Shaping a minibinder for a cell wall hydrolase

A histidine stands out at this site, a hydrogen-bonding side chain with a leucine, a proline and a tryptophan for company. It belongs to the target, a cell wall hydrolase from Alphaproteobacteria, shown here as what may be a single domain. Every structure and binding outcome below is computed, and nothing has been measured.

Target sequence: MMFEPAHVLAAALALSSAGLENRHDPADVACLALNVYHEARGESVTGQAAVAHVTLNRVRNPRFPDSVCAVVTQQARGVCQFSWVCNDPGQPRNRTALKRAYQVAVDTLAGRRADPTNGATYFFSRRIPTPDWARRMRETTAIDNHRFFRQG

Starting 63-residue minibinder: MKKKIVFNFDFPFKDKKSKIIVLKNMKQFLKFLLEDSKDNPEIREELIEQLEQVEEELKEDIK

Predicted structure:
């Protein structure tokens, strides 16, 4: 994938137009992109698309909130589902990674990136011990430094 | 005076703290895009309007 300024600006304009007709709300696009940035900025494009799809799979699942920003900011039992939201991450400082995350978010919302997770709604980093919740779920795939899971 | 893009900040943020964190992050992205758009006045004008909306929403939420 080649990152050119014109392509990034075209994606930003599409994001900016999202509320006019059948487009996505710009805030939801930002929430998706920020979730990808904070959770996966060091992963491959496929790993970033995987995190984006987990987020969207939750939006489409009635067990979760029905908007991207609500999913990204969701707390369960007082714990943020995506820890960067509860822990002050500071302002994003990696310009290239942030632009890539926005491009991945836009591409995913537009349907241009297939779901590599087979419908996963959970993931965790391979760098941490397996969480207890993962034992109750079906692992669907592993991509880069994440393992992906779905219920049932 | 075309209102092409209006951010909808009424959708369900669970709390104001999370909204503020997201808006601060979005503000930084818009600033990066402005830096990249020096050669395109139409894109710059649009980005400036978006940045103003985000900044105004932040002022309301921080109050």
């Amino acid at each position: 994938m080649m990152f050119e300024p014109a392509h990034v600006l075209a994606a930003a304009l599409a994001l900016s137009s999202a509320g006019l007709e059948n487009r996505h709300d710009p805030a939801d696009v930002a929430c998706l992109a920020l979730n990808v940035y904070h959770e996966a900025r060091g992963e491959s494009v496929t790993g970033q698309a995987a995190v984006a799809h987990v987020t969207l799979n939750r939006v489409r699942n009635p067990r979760f909130p029905d908007s991207v920003c609500a999913v990204v900011t969701q707390q369960a039992r007082g714990v943020c589902q995506f820890s960067w939201v509860c822990n002050d991450p500071g302002q994003p400082r990696n310009r290239t990674a942030l632009k890539r995350a926005y491009q991945v978010a836009v591409d995913t919302l537009a349907g241009r990136r297939a779901d590599p997770t087979n419908g996963a709604t959970y993931f965790f980093s391979r760098r941490i011990p397996t969480p207890d919740w993962a034992r109750r779920m079906r692992e669907t795939t592993a991509i880069d430094n994440h393992r992906f899971f779905r219920q049932g | 005076m075309k209102k092409k893009i209006v951010f909808n900040f009424d959708f369900p943020f669970k709390d104001k703290k999370s909204k503020i964190i997201v808006l601060k992050n979005m503000k930084q992205f818009l600033k990066f895009l402005l830096e990249d758009s020096k050669d395109n006045p139409e894109i710059r004008e649009e980005l400036i309007e978006q940045l103003e909306q985000v900044e105004e929403e932040l002022k309301e939420d921080i109050k």

That histidine is target H38, and binder N25 hydrogen-bonds to it from the first helix. The same helix presents F29 and F32 to target L98, and E35 and D36 to target R95. A binder loop and a second helix add contacts. Each round makes swaps in the current lead, initially the starting design, and is judged against it.

Q: Are M26V, F32K and E46D likely to make the binder stickier?

A: No, likely far less sticky, and no reliable pose emerges. In the lead, binder M26 rests on target A27 and A30, F32 lies against target R95 and L98, and E46 grazes target S16. Valine shortens the reach and lysine brings positive charge beside an arginine. Either could hurt, but the swaps are not separated.

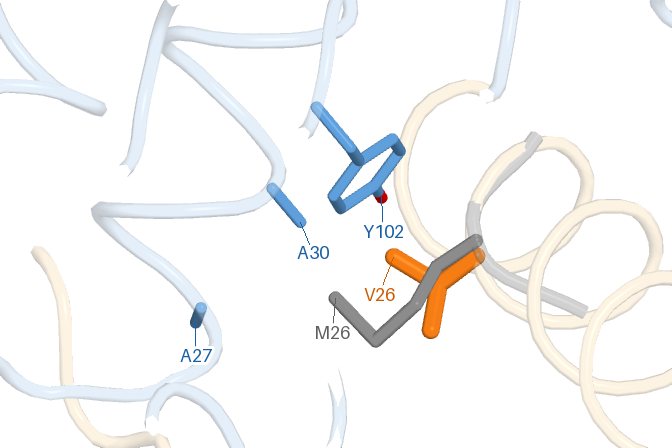
M26V laid onto the earlier pose near target A27, A30 and Y102, with the old side chain gray, the new one orange and target residues blue. Only one of the repeated predictions is pictured each time, with dashes for its possible hydrogen bonds; a bond that most other predictions lack is treated as absent in the text.

Q: Do F11L and K24T rate as positive, negative or null for affinity?

A: Null, most likely, so the lead stays. Binder position 11 loses its hold on target C69, while T24 settles against target Q91, which lysine only brushed. Binder I21 also gains target V85. The loss and gains may offset each other.

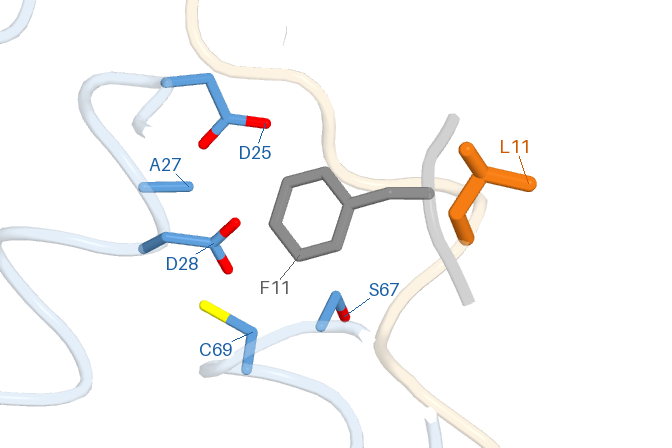
F11L near target D25, A27 and C69.

Q: How would we characterise the outcome of I21M, F29N and D36N?

A: Greatly impaired binding is predicted, with no dependable placement. Binder I21 had only fringe contacts, but F29 covered target L98 and Y102, and D36 formed salt bridges with target R95 and K99. The asparagines plausibly give up both nonpolar packing and charge pairing.

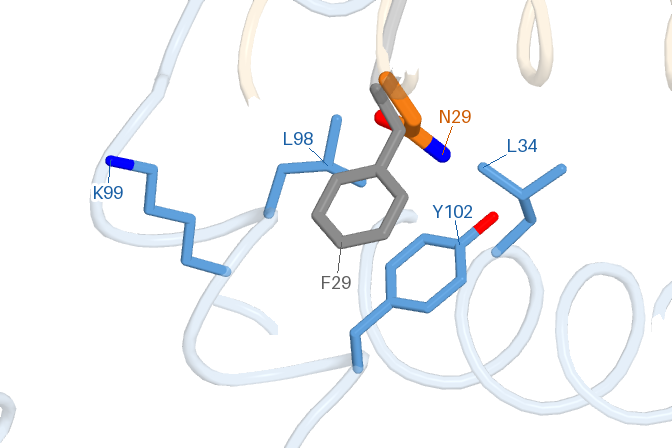
F29N laid onto the earlier pose, with target L34, L98 and Y102.

Q: Do K24Y, L33Y and E46D make this a weaker binder?

A: Yes, weaker in the prediction, and the pose becomes uncertain. The original side chains only skim target Q91, V8 and S16, respectively. Two bulky tyrosines might crowd the interface, but such light contacts do not explain the result.

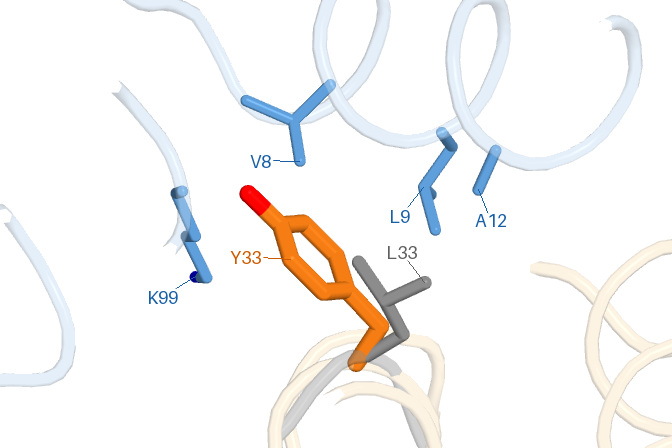
L33Y laid onto the earlier pose, near target V8, L9 and K99.

Q: What is the consequence of I21E, F29S and F32M, in brief?

A: Sharply reduced binding is expected, with no convincing complex. Both binder rings that lay on target L98 disappear, and a charge replaces I21 at the edge of target W84, V85 and P89. Lost nonpolar coverage is a reasonable suspect.

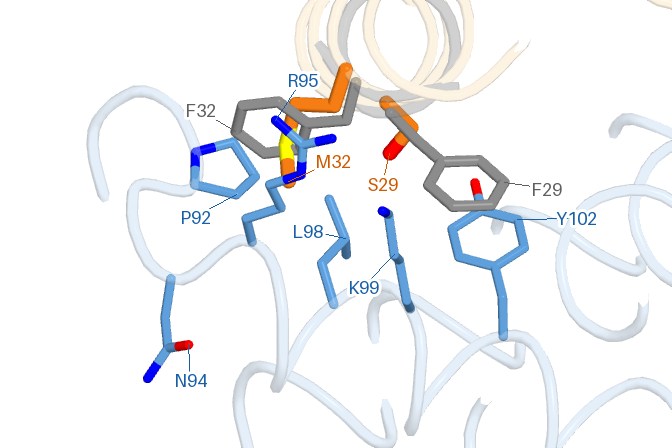
F29S and F32M laid onto the earlier pose, with target R95, L98 and Y102.

Q: What happens if we go with K24H and E35K?

A: Predicted binding gets much weaker, and the binder finds no clear position. Binder K24 hardly met target Q91, whereas E35 formed a salt bridge with target R95. Reversing that charge could turn attraction into repulsion, though K24H may contribute.

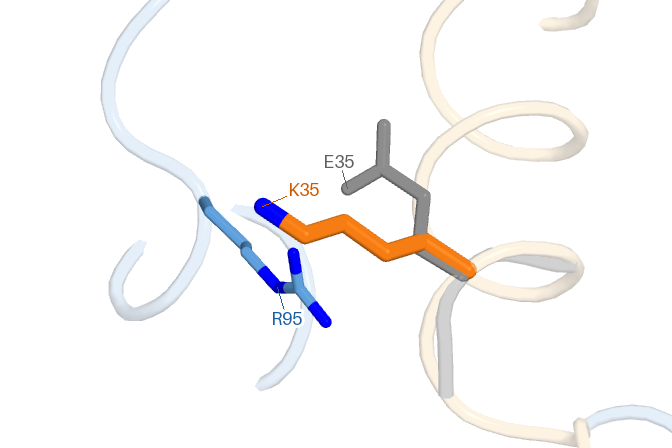
E35K laid onto the earlier pose beside target R95.

Q: Are K24S and N25Y likely to make the binder stickier?

A: No, likely far less sticky, without a trustworthy pose. Binder K24 was marginal, but N25 sat against target L34 and P92 while bonding to H38. A tyrosine ring may be too large to take over the small amide's role.

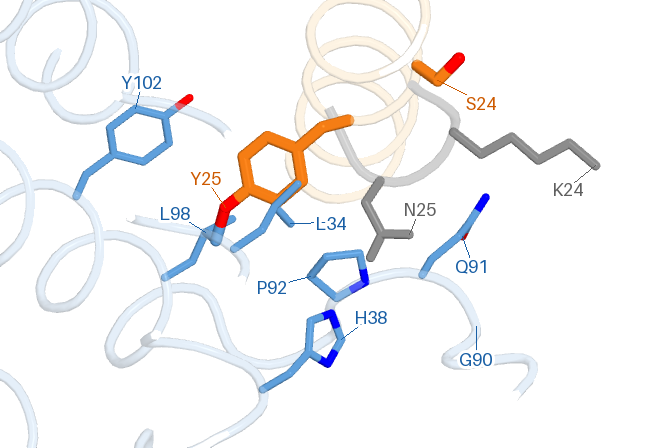
N25Y and K24S, with target L34, H38, Q91 and P92.

Q: Are K3R and I43A positive, negative or null for affinity?

A: Positive, most likely, and both enter the current lead. Binder position 3 has no lasting contact before or after, while A43 meets target A11 where isoleucine met L9. Elsewhere, binder I21 gains target V85, L33 gains target Y102, and the P12 backbone bonds to target T73. A smaller side chain may let the binder settle differently, but neither swap is tested alone.

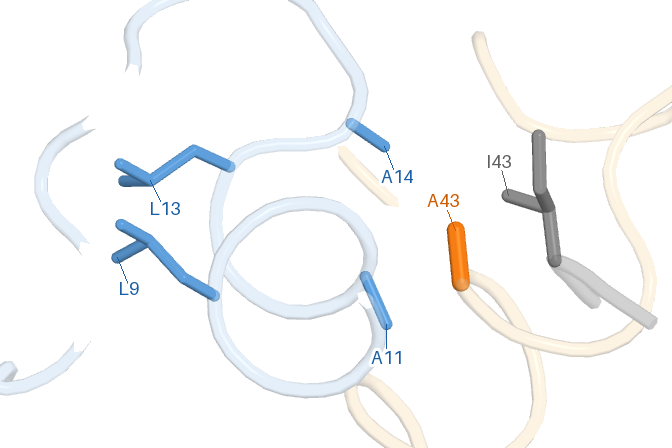
I43A among target L9, A11 and L13.

Q: How does binding fare with M1D and N25R?

A: It is predicted to be severely impaired, and the docking is unresolved. Binder M1 had no regular partner, while N25 nestled among target L34, W84 and P92 and bonded to H38. Arginine's length and charge probably suit that largely nonpolar recess poorly.

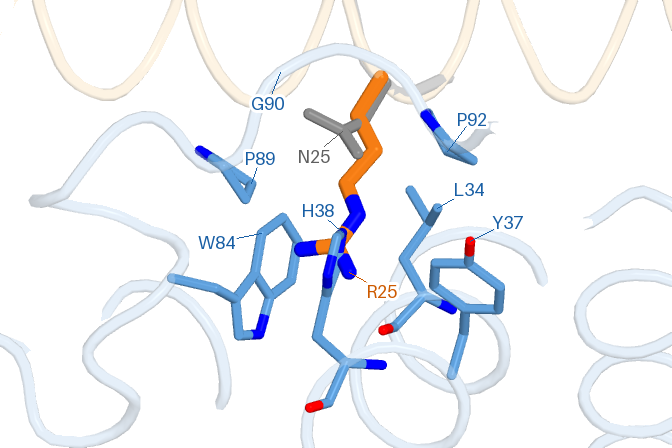
N25R laid onto the earlier pose, with target L34, H38, W84 and P92.

Q: Does F29E make this a weaker binder?

A: Yes, much weaker by prediction, with no credible pose. Binder F29 covered target A30, A33, L98 and Y102. This lone swap points directly to position 29, likely because burying a carboxylate on that greasy patch strips away its water and offers no opposite charge.

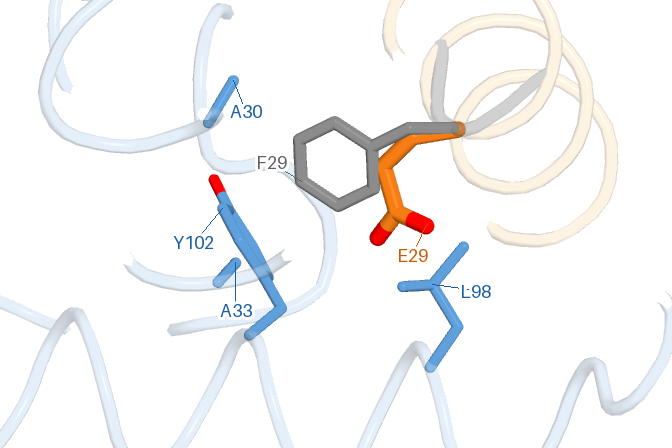
F29E laid onto the earlier pose, with target A30, A33, L98 and Y102.

Q: How would we summarise the effect of N25Q?

A: Enhanced binding is predicted, and Q25 is carried forward. It keeps the bond to target H38 and the packing on L34, W84 and P92, then adds P89 and a bond to the G90 backbone. One extra methylene seems to extend the amide's reach without the bulk of tyrosine or charge of arginine. The pose shifts, with binder F11 gaining target A70 and T73, and binder V22 losing target W84.

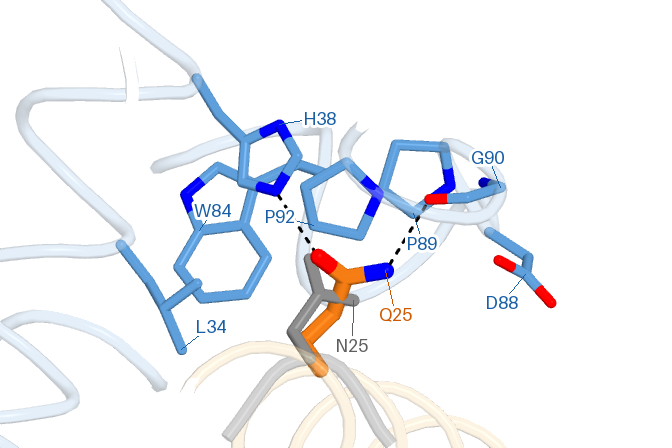
N25Q with target H38, W84, P89 and G90.

Q: What happens with F29Y and N40S?

A: Modelled binding gets far weaker, and no pose is dependable. Binder N40 scarcely reached target A11, but F29 was enclosed by target A30, A33, L34, L98 and Y102. There may be no room or partner for a hydroxyl, although N40S cannot be cleared.

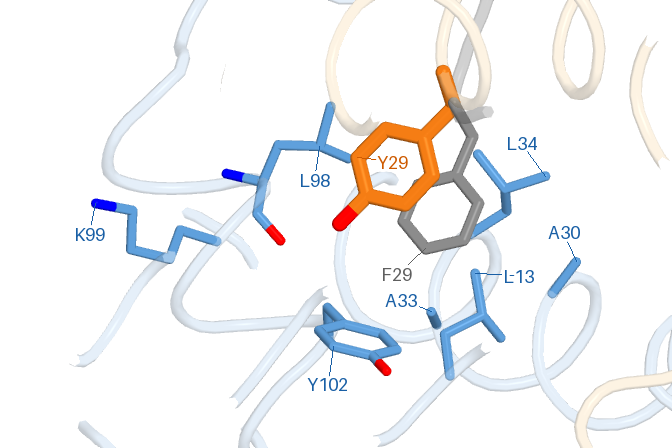
F29Y laid onto the earlier pose, with target A30, A33, L34 and Y102.

Q: Are F7M and N40D likely to make the binder stickier?

A: Yes, likely far stickier, and both join the current lead. Binder M7 lies on target P26 and A27 just as phenylalanine did, and D40 loses a faint touch on target A11. Flexible methionine might fit more comfortably, but the contacts do not account for so large a gain.

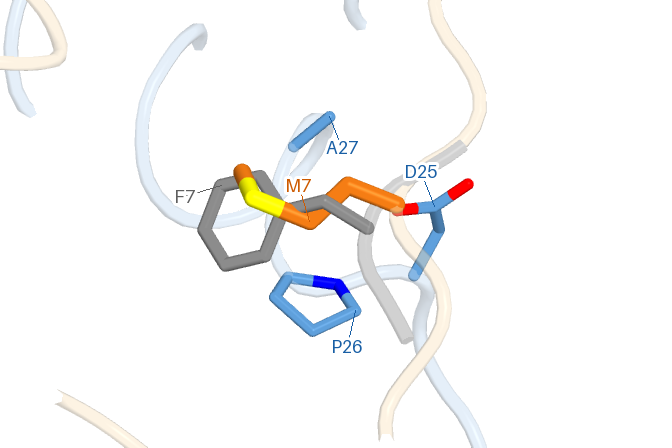
F7M beside target D25, P26 and A27.

Q: Do N8D, K14L and D36L rate as positive, negative or null?

A: Null for affinity, most likely, and none is kept. Binder D8 retains a backbone bond to target D25 but brings like charges together. L14 trades lysine's contacts with target Q75, G78, C80 and C86 for T73 and V85. L36 packs against target K99 in place of a salt bridge. The pose shifts, and new packing may compensate for lost polar contacts.

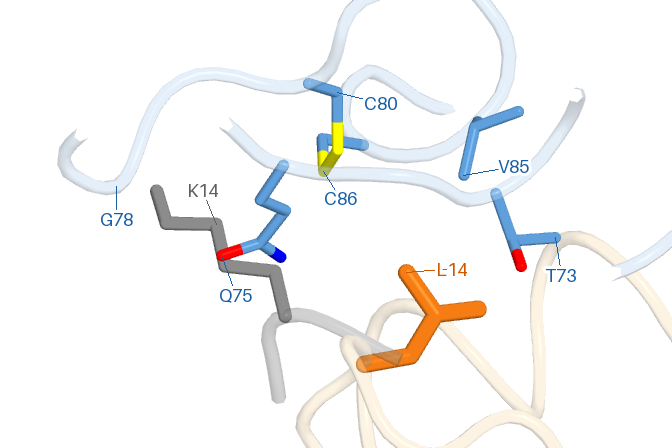
K14L with target T73, Q75, G78 and V85.

Q: How would we characterise K14A, Q28G and F29L?

A: Improved binding is predicted, and all three pass into the current lead. Binder A14 touches only target T73, and G28 gives up a bond to target Q91 and packing on P92. L29 keeps target A30, L34 and Y102, exchanging A33 for L98, so the patch remains under a nonpolar side chain. Binder F13 moves onto target P65 and Q74, and S18 bonds to target Q75. The smaller residues may permit better seating, with the credit undivided.

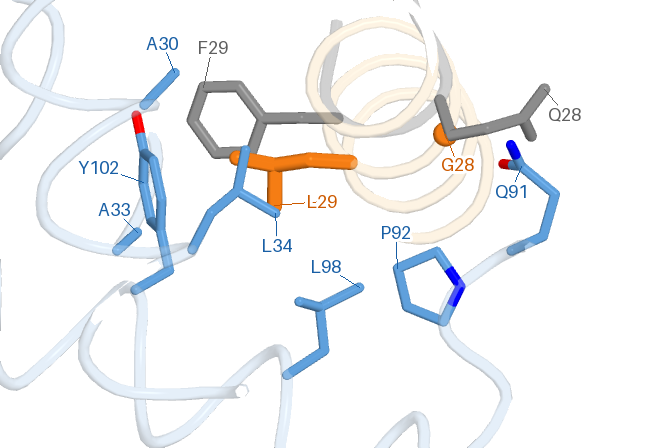
F29L and Q28G, with target A30, L34, Q91, L98 and Y102.

Q: Do R3F, S18E and L29I make this a weaker binder?

A: Yes, weaker as modelled. Binder position 3 loses its bond to the target S16 backbone and its packing on S17, while E18 keeps the bond to target Q75. Binder positions 29 and 26 both lose target A30, and I21 leaves target V85 and C86. Isoleucine branches nearer the backbone than leucine and may fit less well, though it is only one of three suspects.

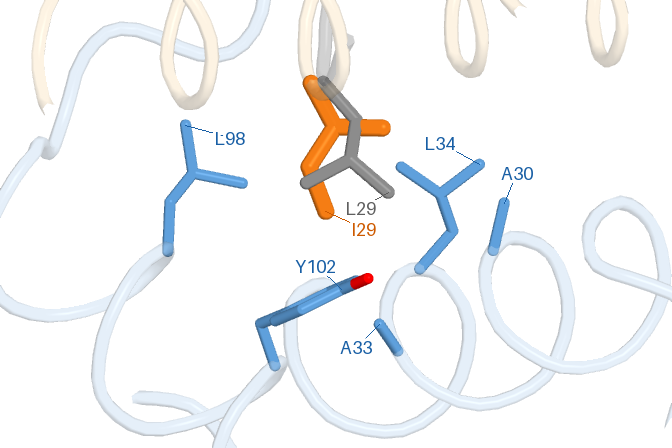
L29I with target A30, L34, L98 and Y102.

Q: What is the consequence of F13G?

A: Essentially unaltered binding is expected, so the lead stands. Binder F13 rested on target P65 and Q74, while glycine merely brushes T73 and Q75. Losing a whole ring so cheaply suggests that this packing contributes little.

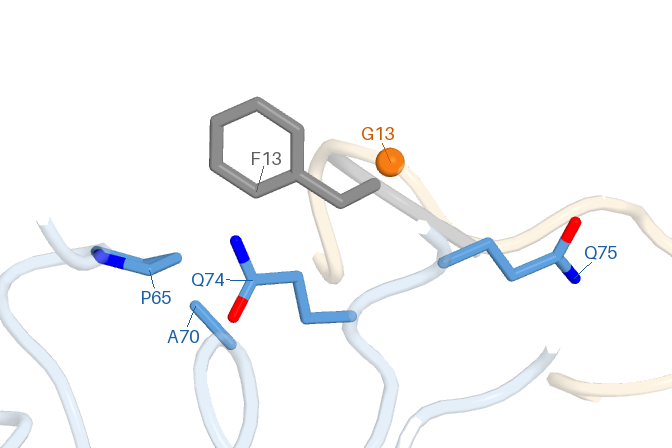
F13G near target P65, Q74 and Q75.

Q: What happens if we go with F13G and D15N together?

A: Nothing really; predicted binding is roughly unchanged, and neither is adopted. The ring's contacts vanish again, and binder position 15 grazes target Q75 with or without its charge.

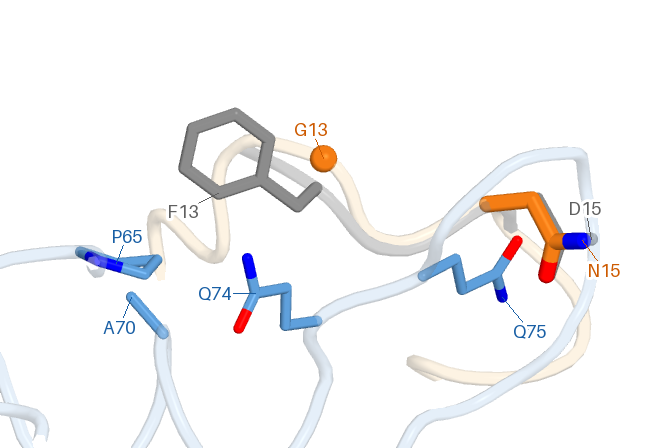
F13G and D15N near target P65, Q74 and Q75.

Q: Is D15N alone likely to make the binder stickier?

A: No, likely unchanged, and the lead remains. Binder N15 loses even the slight contact with target Q75, suggesting that this position matters little to the interface.

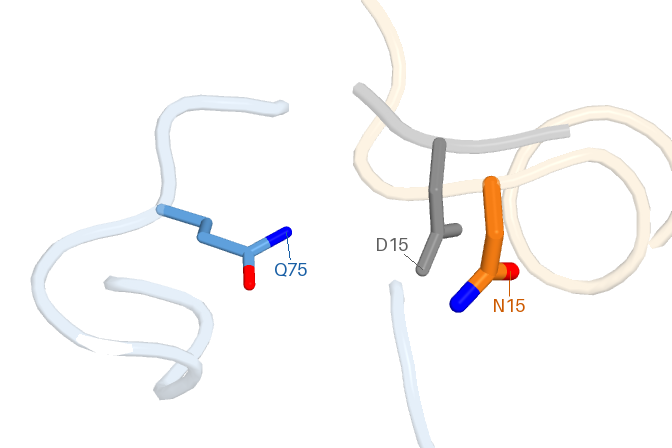
D15N beside target Q75.

The best design overall carries K3R, F7M, K14A, N25Q, Q28G, F29L, N40D and I43A. It is predicted to bind far better than the start, with a confidently modelled interface.

Final sequence: MKRKIVMNFDFPFADKKSKIIVLKQMKGLLKFLLEDSKDDPEAREELIEQLEQVEEELKEDIK

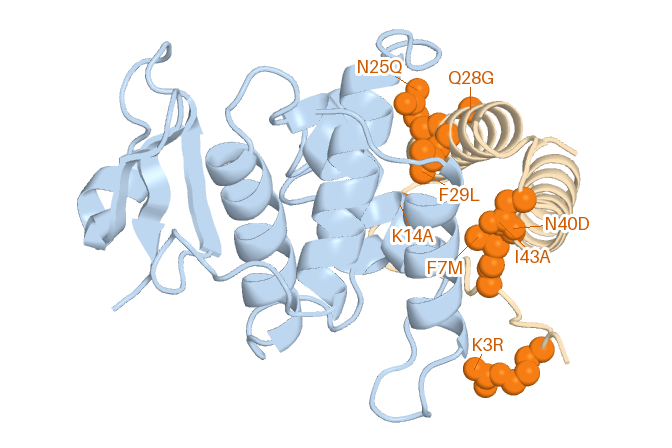
The whole final complex, with the target pale blue, the binder pale orange and side chains that differ from the start as orange spheres.

The predictions favor an interface centred on the binder's first helix. Position 25 wants a neutral amide, preferably glutamine, reaching target H38 and the G90 backbone. Position 29 wants a nonpolar side chain, leucine or phenylalanine, against target A30, L34, L98 and Y102. On less direct evidence, they favor keeping binder M26 on target A27 and A30, F32 on target L98, and an acid at 35 facing target R95. Methionine at 7 and alanine at 43 belong to favored combinations, while binder positions 13 and 15 look tolerant.

The clearest thing to avoid is an acid at binder position 29. Polar residues, tyrosine or isoleucine there, arginine or tyrosine at 25, and lysine at 32 or 35 also appear only in variants predicted to bind worse, though always alongside other swaps.